# Side-chain swaps in a nanobody against a plant leucine-rich repeat protein

The target was a leucine-rich repeat-containing N-terminal plant-type domain-containing protein from Maleae, possibly a single domain of it.

Target sequence: MTTRLDAAILPRNETDRLALLDFKDRITQDPLNVMSSWNDSTDFCSWVGVTCNPSTKKVSILKLNSRELAGSIPASIGNLTYLTAINLTNNDFHGEIPQEIGRLRSLQYLNLSGNSFRGKLPANISHCMELSVLDVSSNELIGSIPNEFSSLLKLTYLWLARNNLTGSIPKWI

Starting nanobody sequence: QVQLVESGGALVQPGGSLRLSCAASGFEDSPPLLRWYRQAPGKEREWVAGMNGKDGSTSYEDSVKGRFTISRDDARNTVYLQMNSLKPEDTAVYYCNVQLEIQYWGQGTQVTVSS

Modelled complex:
């Protein structure tokens, strides 16, 4: 006998799912069809480029490097609060790096190199107190390095080459 | 899958030299940080040397400066640690480390400096 009411679908990790779907919605070119794995028939922890913490099932790594993707990063990236690593290297991402990356308090690795990001480096990256690696080289970034980055005491790798940045490299690096 | 395999550890006399190798495989991109660590018995693992993967710049823990040299061979995907003027205090298991989205570690190679 089929019941009219199945067990309630728990909305656990729904914040992460929605943030990932927002990211997919911002993809404008996907010639390798990478985003086809991001669909309702599979758990988002199995989506190409997505790694979850095995105990919490929260997204910990977003890695889509060298996938010929074009698009932009939505502000909702900041809702993936368990992220420890983002690697979008060597794609055609554009637009500004969202200030909401600063909400990622567990972020240790941020690599956006080899894209078409524009605008200024967000000062709010300084809120990622665990950040060890920041690479935004080979983009179209402007402005100066935010003085707030002096607070990133765990930062051991900072690569900014091949941008339109101004000013000198701060001495505290 | 990413793998790091260290080799070259040996028993040597004080004042001797060794070259450690770390063969790397399974990486899609050049890692931004390449490092050597060591761990003596009963002590915590400590950083020894590092190299920026993009520009080749190097750094060293004070007790090894002038004696140890980190280098790499991009064609062979191998990182080296040349250790000269070895001292009993350098006795440890040496680990290769690569920083990407996570840190990758080899299994280590034993260096013993004893007369």
């Amino acid at each position: 006998m089929t019941t009219r009411l199945d067990a309630a679908i728990l909305p656990r990790n729904e914040t992460d799912r929605l943030a990932l779907l927002d990211f997919k919605d911002r993809i404008t070119q996907d010639p390798l069809n990478v985003m086809s794995s991001w669909n309702d028939s599979t758990d988002f922890c199995s989506w190409v480029g997505v790694t979850c913490n095995p105990s919490t099932k929260k997204v910990s790594i977003l890695k889509l490097n060298s996938r010929e993707l074009a698009g932009s990063i939505p502000a909702s990236i900041g809702n993936l609060t368990y992220l420890t690593a983002i690697n979008l290297t060597n794609n055609d991402f554009h637009g500004e790096i969202p200030q909401e990356i600063g909400r990622l308090r567990s972020l240790q690795y941020l690599n956006l190199s080899g894209n078409s990001f524009r605008g200024k480096l967000p000062a709010n990256i300084s809120h990622c107190m665990e950040l060890s690696v920041l690479d935004v080289s080979s983009n179209e970034l402007i402005g100066s390095i935010p003085n707030e980055f002096s607070s990133l005491l765990k930062l051991t790798y900072l690569w900014l080459a091949r941008n339109n940045l101004t000013g000198s490299i701060p001495k505290w690096i | 899958q990413v793998q790091l395999v260290e080799s070259g550890g040996a028993l040597v006399q004080p004042g001797g030299s060794l070259r450690l190798s770390c063969a790397a495989s399974g990486f899609e991109d050049s890692p931004p940080l390449l490092r050597w660590y060591r761990q003596a018995p009963g002590k915590e693992r400590e950083w020894v040397a590092g190299m920026n993967g993009k520009d080749g710049s190097t750094s060293y823990e004070d007790s090894v400066k002038g004696r140890f040299t980190i280098s790499r061979d991009d064609a062979r995907n191998t990182v080296y640690l040349q250790m000269n003027s070895l001292k009993p205090e350098d006795t440890a298991v040496y680990y290769c480390n690569v920083q990407l989205e996570i840190q990758y570690w080899g299994q280590g190679t034993q260096v013993t400096v004893s007369s």

The site lay mainly on the target's strands, running from Lys63, Asn65 and Asn87 across Tyr109 and Val133 to Asp135, Tyr157 and Trp159. The nanobody, numbered sequentially along its chain, met it with all three complementarity-determining regions (CDRs). All structures and changes in binding described here were predicted computationally, and none was confirmed by measurement. Each mutant was made from, and compared with, the best design so far, termed the reference.

## Leu100 to Asp

Within the binder, the Leu100 to Asp swap left predicted affinity about the same. Both side chains at this CDR3 position only grazed the target's Tyr109. Elsewhere, binder Ile102 gained contact with target Ile61, while the binder's Asp29, Pro32 and Lys54 lost their links to Asn65, Tyr157 and Ser137, respectively. The starting design remained the reference.

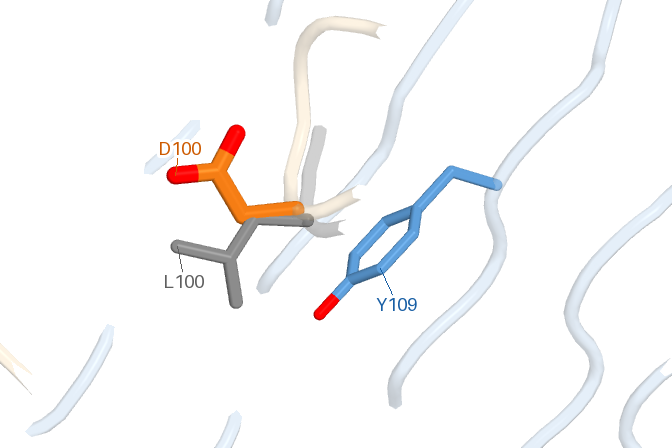
Leu100 to Asp beside target Tyr109, with the old side chain gray, the new one orange and target residues blue. Here and below, any dashes link polar atoms that lie close in one sampled model; only those that persist from model to model count as bonds in the text.

## Asp29 to Gly and Asn52 to Asp

Asp29 to Gly and Asn52 to Asp, when placed in the reference, shifted predicted binding unfavorably. Asp29 in CDR1 had hydrogen-bonded to target Asn65, and Asn52 in CDR2 had rested against Tyr157. The mutant could not be placed reliably on the target. Losing the hydrogen bond or putting a charge beside the ring could each have been responsible.

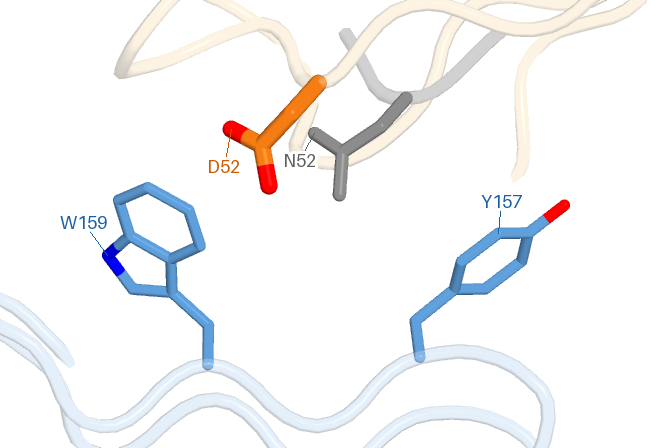
Asn52 to Asp, with target Tyr157 and Trp159.

## Asn52 to Val and Glu101 to Phe

When Asn52 to Val and Glu101 to Phe were introduced, predicted affinity fell sharply. No dependable binding arrangement emerged. Glu101 in CDR3 had lain among the target's Ile61, Ala85 and Tyr109, forming a salt bridge with Lys63 and a hydrogen bond with Asn87. Phenylalanine could supply neither bond, although valine beside Tyr157 may also have contributed.

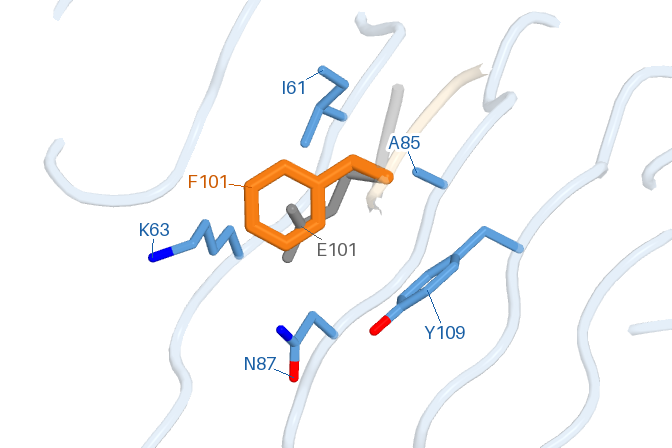
Glu101 to Phe, with target Ile61, Lys63, Ala85, Asn87 and Tyr109.

## Gln99 to Arg

The Gln99 to Arg swap increased the binder's predicted affinity. Glutamine at this CDR3 position had touched target Val133, whereas arginine hydrogen-bonded to Gln108. Its greater length and its guanidinium group plausibly brought that polar partner within reach. The mutant became the reference.

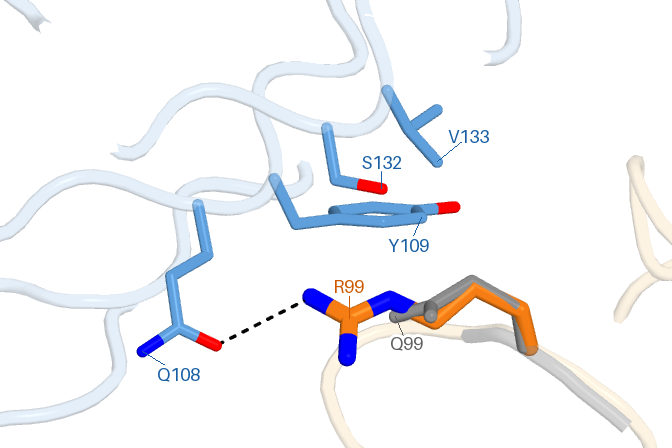
Gln99 to Arg, with target Gln108, Tyr109, Ser132 and Val133.

## Pro32 to Val and Leu100 to Ala

Pro32 to Val and Leu100 to Ala together shifted predicted binding favorably. In CDR1, proline had contacted only target Tyr157, while valine also met Tyr109 and Val133, a patch well suited to a small nonpolar group. Ala100 skimmed Tyr109 as leucine had. Binder Arg99 gave up its bond to Gln108 and settled against Val133, so that bond was evidently dispensable. Both swaps were carried forward, with their separate contributions unresolved.

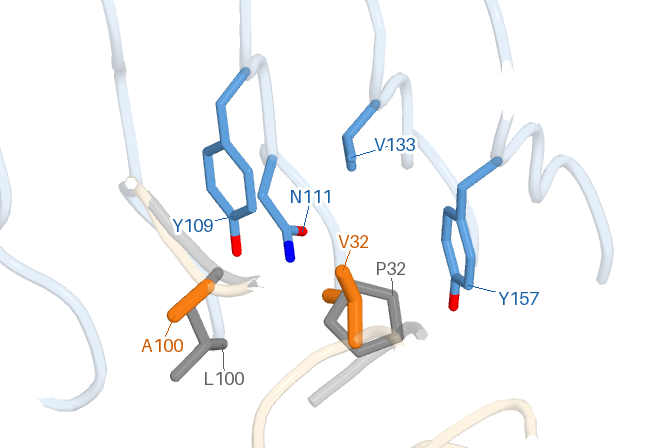
Pro32 to Val and Leu100 to Ala, with target Tyr109, Asn111, Val133 and Tyr157.

## Val32 to Pro and Arg99 to Glu

With Val32 to Pro and Arg99 to Glu in the binder, predicted affinity held roughly steady. Proline now reached the target's Tyr109, Val133 and Tyr157, so the broader contact was not unique to valine. Glu99 stayed against Val133 and added a hydrogen bond to Ser132.

Elsewhere, binder Glu28 gained a hydrogen bond to target Asn65, binder Asp29 lost a salt bridge it had by then formed with Lys63, and binder Asn52 left Tyr157. Position 99 appeared to accept either charge, though offsetting effects could not be excluded. The reference kept Val32 and Arg99.

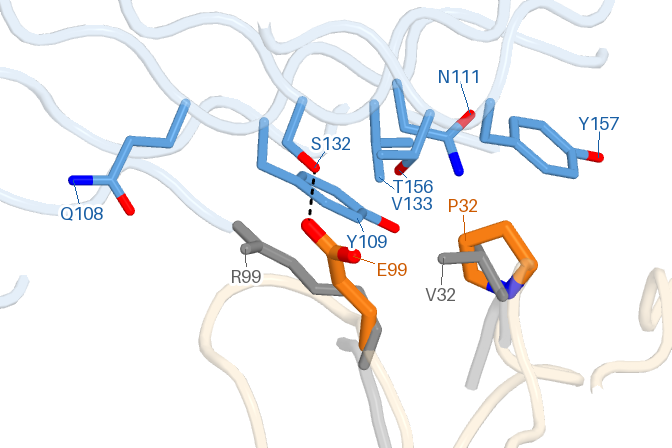
Val32 to Pro and Arg99 to Glu, with target residues including Tyr109, Ser132, Val133 and Tyr157.

## Val32 to Thr

Exchanging Val32 for Thr decreased predicted affinity. Threonine remained against the target's Val133 and Tyr157, but replaced valine's nonpolar contact with Tyr109 by a hydrogen bond. Since the two side chains are similar in shape, the likely cost was stripping water from a hydroxyl in a largely hydrophobic patch, which the new bond did not repay. Valine was retained.

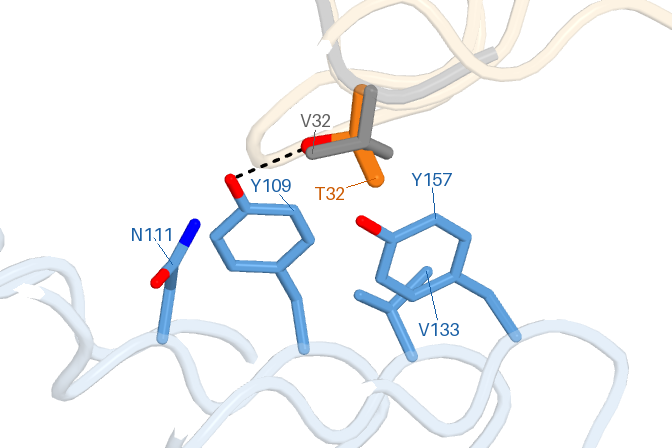
Val32 to Thr, with target Tyr109, Asn111, Val133 and Tyr157.

## Glu28 to Asp and Asp29 to Glu

Glu28 to Asp and Asp29 to Glu, when placed in CDR1 of the reference, improved predicted binding. Glu28 had made no persistent contact, whereas Asp28 formed a salt bridge with target Lys63 and a hydrogen bond with Asn65. Glu29 kept its predecessor's bonds to those same residues and added hydrogen bonds to Asn87 and Thr89.

Because net charge was unchanged, the gain probably came from better placement of the carboxylates on this polar surface. The swaps were not tested separately, and both entered the reference.

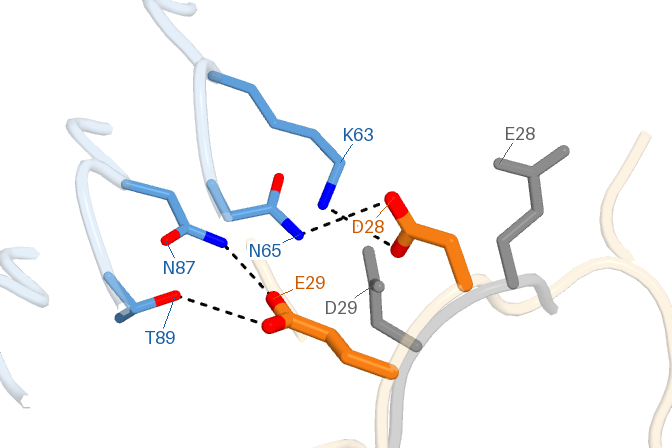
Glu28 to Asp and Asp29 to Glu, with target Lys63, Asn65, Asn87 and Thr89.

## Asn52 to Lys and Glu101 to Asp

When Asn52 to Lys and Glu101 to Asp were combined, predicted affinity dropped steeply. The mutant's position on the target was uncertain. It set a long cationic side chain where asparagine had met target Tyr157 and shortened the acid that had engaged Lys63 and Asn87, and either change might have disturbed the fit.

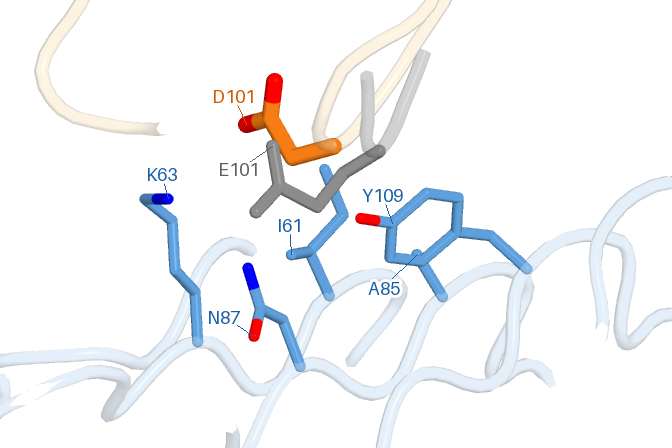
Glu101 to Asp, with the mutant laid onto the earlier design's pose near target Ile61, Lys63, Ala85, Asn87 and Tyr109.

## Glu101 to Asp

On its own, the Glu101 to Asp swap greatly decreased predicted affinity. Again no reliable complex was obtained, so the preceding loss did not require Lys52. Aspartate retains the charge but is one methylene shorter, which suggested that the side chain needed glutamate's length to lie along the target's Ala85 and Tyr109 while bonding to Lys63 and Asn87.

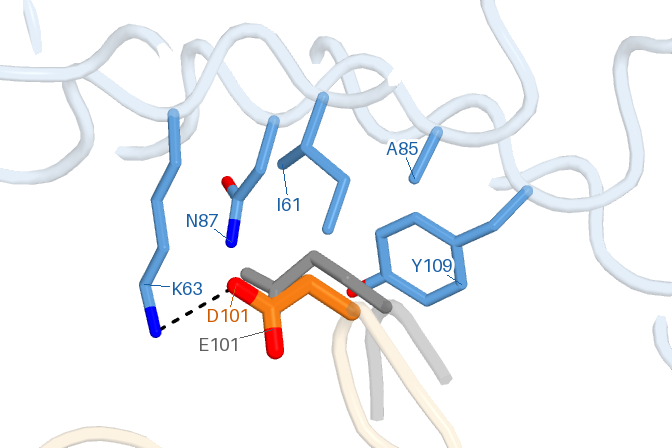
Glu101 to Asp, with target Ile61, Lys63, Ala85, Asn87 and Tyr109.

## Glu101 to Phe

Glu101 to Phe, placed alone in the reference, shifted predicted binding very unfavorably. The model gave no trustworthy placement. Although the target's Ala85 and Tyr109 offered nonpolar surface, a bulky ring would presumably crowd this space and leave Lys63 and Asn87 without the carboxylate that had paired with them.

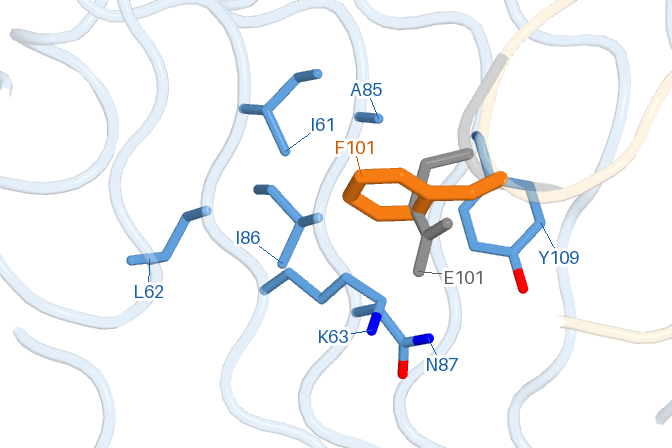
Glu101 to Phe, with target residues including Lys63, Ala85, Asn87 and Tyr109.

## Lys54 to Ser and Ala100 to Ser

When Lys54 to Ser and Ala100 to Ser were introduced, predicted affinity fell a long way. Lys54 in CDR2 had formed a salt bridge with target Asp135, hydrogen-bonded to Ser137 and lain against Trp159. Neither serine held a lasting contact, and the binder moved to a different pose. Since Ala100 had only brushed Tyr109, loss of the lysine was the likelier cause, though it was not isolated.

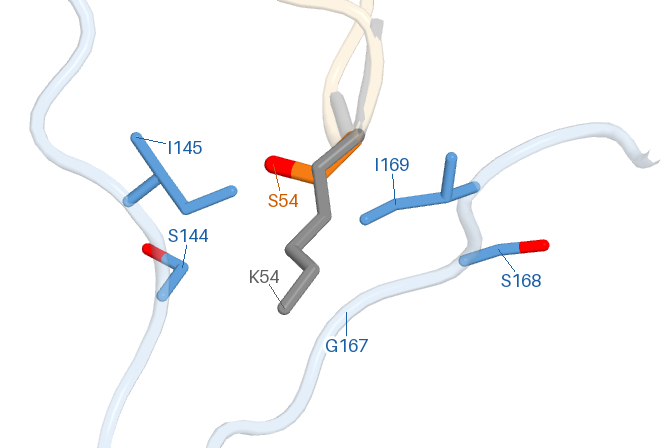
Lys54 to Ser, with the old binder laid onto the new pose and target Ser144, Ile145, Gly167, Ser168 and Ile169 drawn.

## Glu29 to Leu and Lys54 to Phe

Within the binder, Glu29 to Leu and Lys54 to Phe markedly decreased predicted affinity. The mutant had no well-defined position on the target. Leucine could not reproduce glutamate's bonds to the target's Lys63, Asn65, Asn87 and Thr89, and phenylalanine could not pair with Asp135. Polar anchors had thus been removed at both ends of the site.

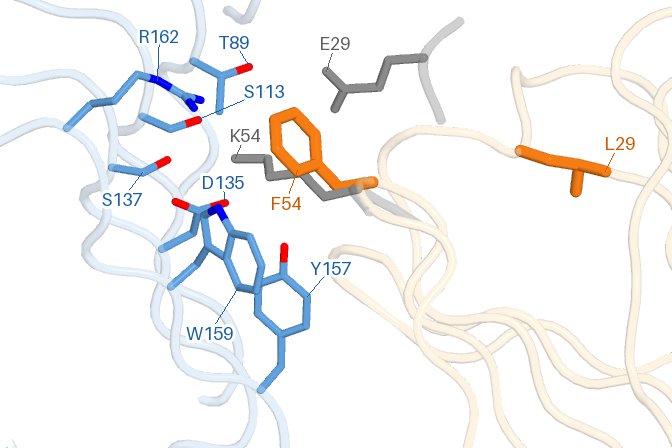
Glu29 to Leu and Lys54 to Phe, with the mutant laid onto the earlier design's pose near target residues including Thr89, Asp135, Ser137 and Trp159.

## Glu29 to Ser and Glu101 to Met

Glu29 to Ser and Glu101 to Met made the predicted binding of the reference much poorer. No convincing complex was modelled. Both glutamates had engaged the target's Lys63 and Asn87. Serine was probably too short to replace one, while methionine offered the length of the other without its charge.

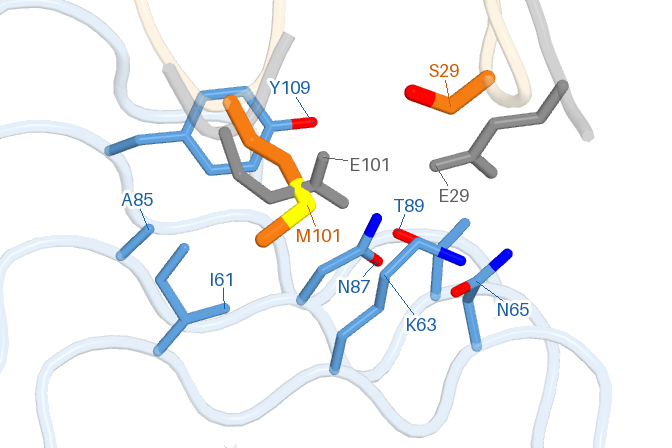
Glu29 to Ser and Glu101 to Met, with target residues including Lys63, Asn65, Asn87 and Thr89.

## Lys54 to Phe and Glu101 to Gln

With Lys54 to Phe and Glu101 to Gln in the binder, predicted affinity fell heavily. The binding arrangement was again unresolved. Glutamine preserved glutamate's approximate shape, but the swaps together removed the charges that had paired with the target's Asp135 and Lys63. Any contact phenylalanine might make with Trp159 apparently did not compensate.

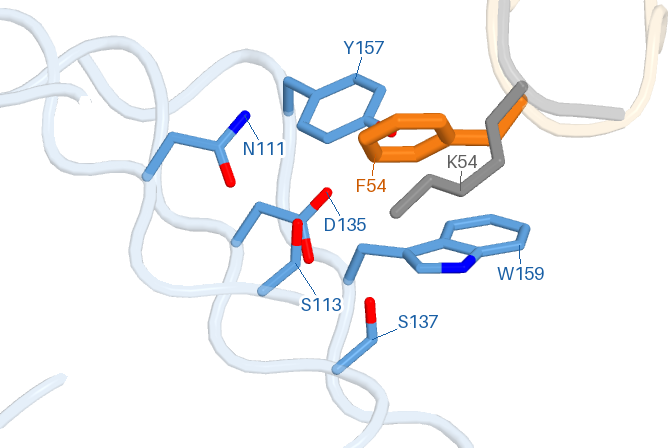
Lys54 to Phe, with the mutant laid onto the earlier design's pose near target residues including Asp135, Ser137, Tyr157 and Trp159.

## Glu29 to Tyr and Ala100 to Ile

The Glu29 to Tyr and Ala100 to Ile swaps greatly lowered predicted affinity. The mutant could not be positioned with confidence. Tyrosine put a large neutral ring where a carboxylate had bonded to the target's Lys63 and its polar neighbors. This seemed the more probable cause, as position 100 had earlier accommodated leucine near Tyr109, but isoleucine's branching could also have strained CDR3.

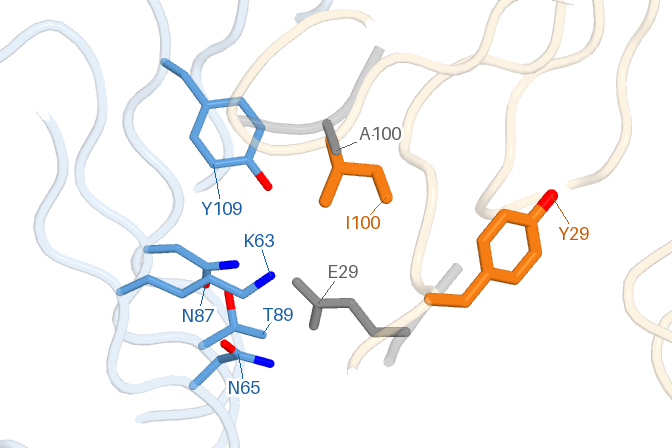
Glu29 to Tyr and Ala100 to Ile, with target Lys63, Asn65, Asn87, Thr89 and Tyr109.

## Lys54 to Gly and Glu101 to Asp

Lys54 to Gly and Glu101 to Asp, when placed in the reference, strongly disfavored predicted binding. No credible placement resulted. Glycine removed the side chain that had met the target's Asp135, Ser137 and Trp159, but Asp101 alone had already caused a large loss, so the cost of glycine could not be judged.

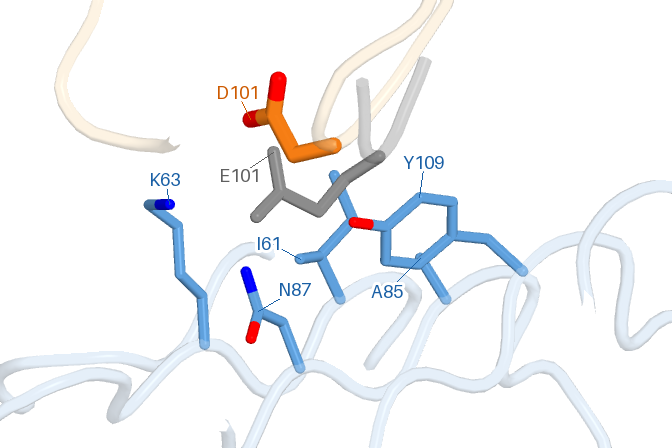
Glu101 to Asp, with the mutant laid onto the earlier design's pose near target Ile61, Lys63, Ala85, Asn87 and Tyr109.

## Arg99 to Trp and Glu101 to Gln

When Arg99 to Trp and Glu101 to Gln were introduced, predicted affinity fell, though less steeply than with the other replacements of Glu101. Tryptophan extended arginine's contact with target Val133 to Tyr109 and Ser132. Gln101 lay against Ile61, Lys63 and Tyr109, without the salt bridge or the hydrogen bond to Asn87. Binder Glu29 also lost its salt bridge to Lys63, and Val32 lost contact with Tyr109. The weakened polar network probably outweighed anything the larger ring added, and the reference stood.

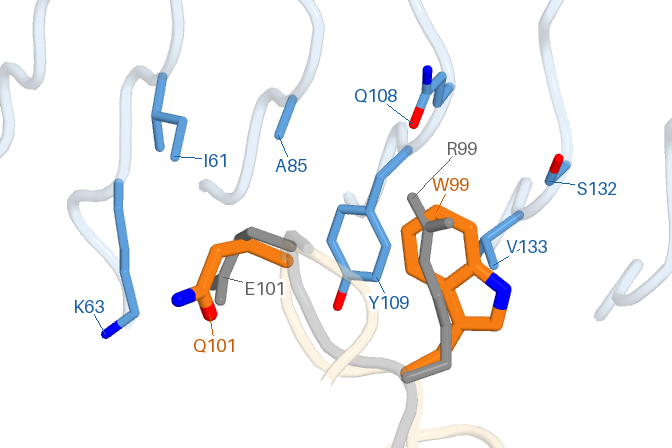
Arg99 to Trp and Glu101 to Gln, with target residues including Ile61, Lys63, Tyr109, Ser132 and Val133.

## The final design and what the target favored

The best design carried Glu28 to Asp, Asp29 to Glu, Pro32 to Val, Gln99 to Arg and Leu100 to Ala. It was predicted to bind far better than the starting nanobody, and its interface was modelled with confidence.

Final nanobody sequence: QVQLVESGGALVQPGGSLRLSCAASGFDESPVLLRWYRQAPGKEREWVAGMNGKDGSTSYEDSVKGRFTISRDDARNTVYLQMNSLKPEDTAVYYCNVRAEIQYWGQGTQVTVSS

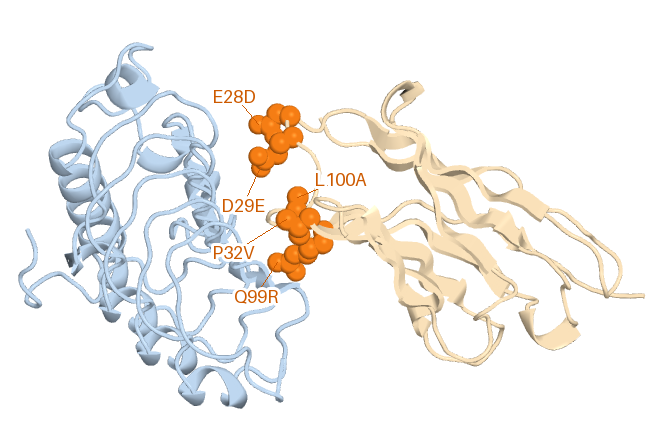
The whole final complex, with the target pale blue, the binder pale orange and the side chains that differ from the start as orange spheres.

The predictions favored a cluster of binder acids around the target's Lys63, Asn65, Asn87 and Thr89. Glu101 had the clearest support and appeared to need both its length and its charge, with Asp28 and Glu29 completing the network. In the middle of the site, a small nonpolar residue such as Val32 suited the target's Tyr109, Val133 and Tyr157. At the far end, the predictions favored keeping binder Lys54 against Asp135, Ser137 and Trp159, and binder Asn52 beside Tyr157, although neither was varied alone.

Position 99 looked more permissive, with arginine preferred to glutamine, and position 100 made little contact. The predictions argued against shortening or neutralizing Glu101, placing a hydroxyl at position 32 and, on the evidence of paired swaps, giving up the charge at position 29 or 54.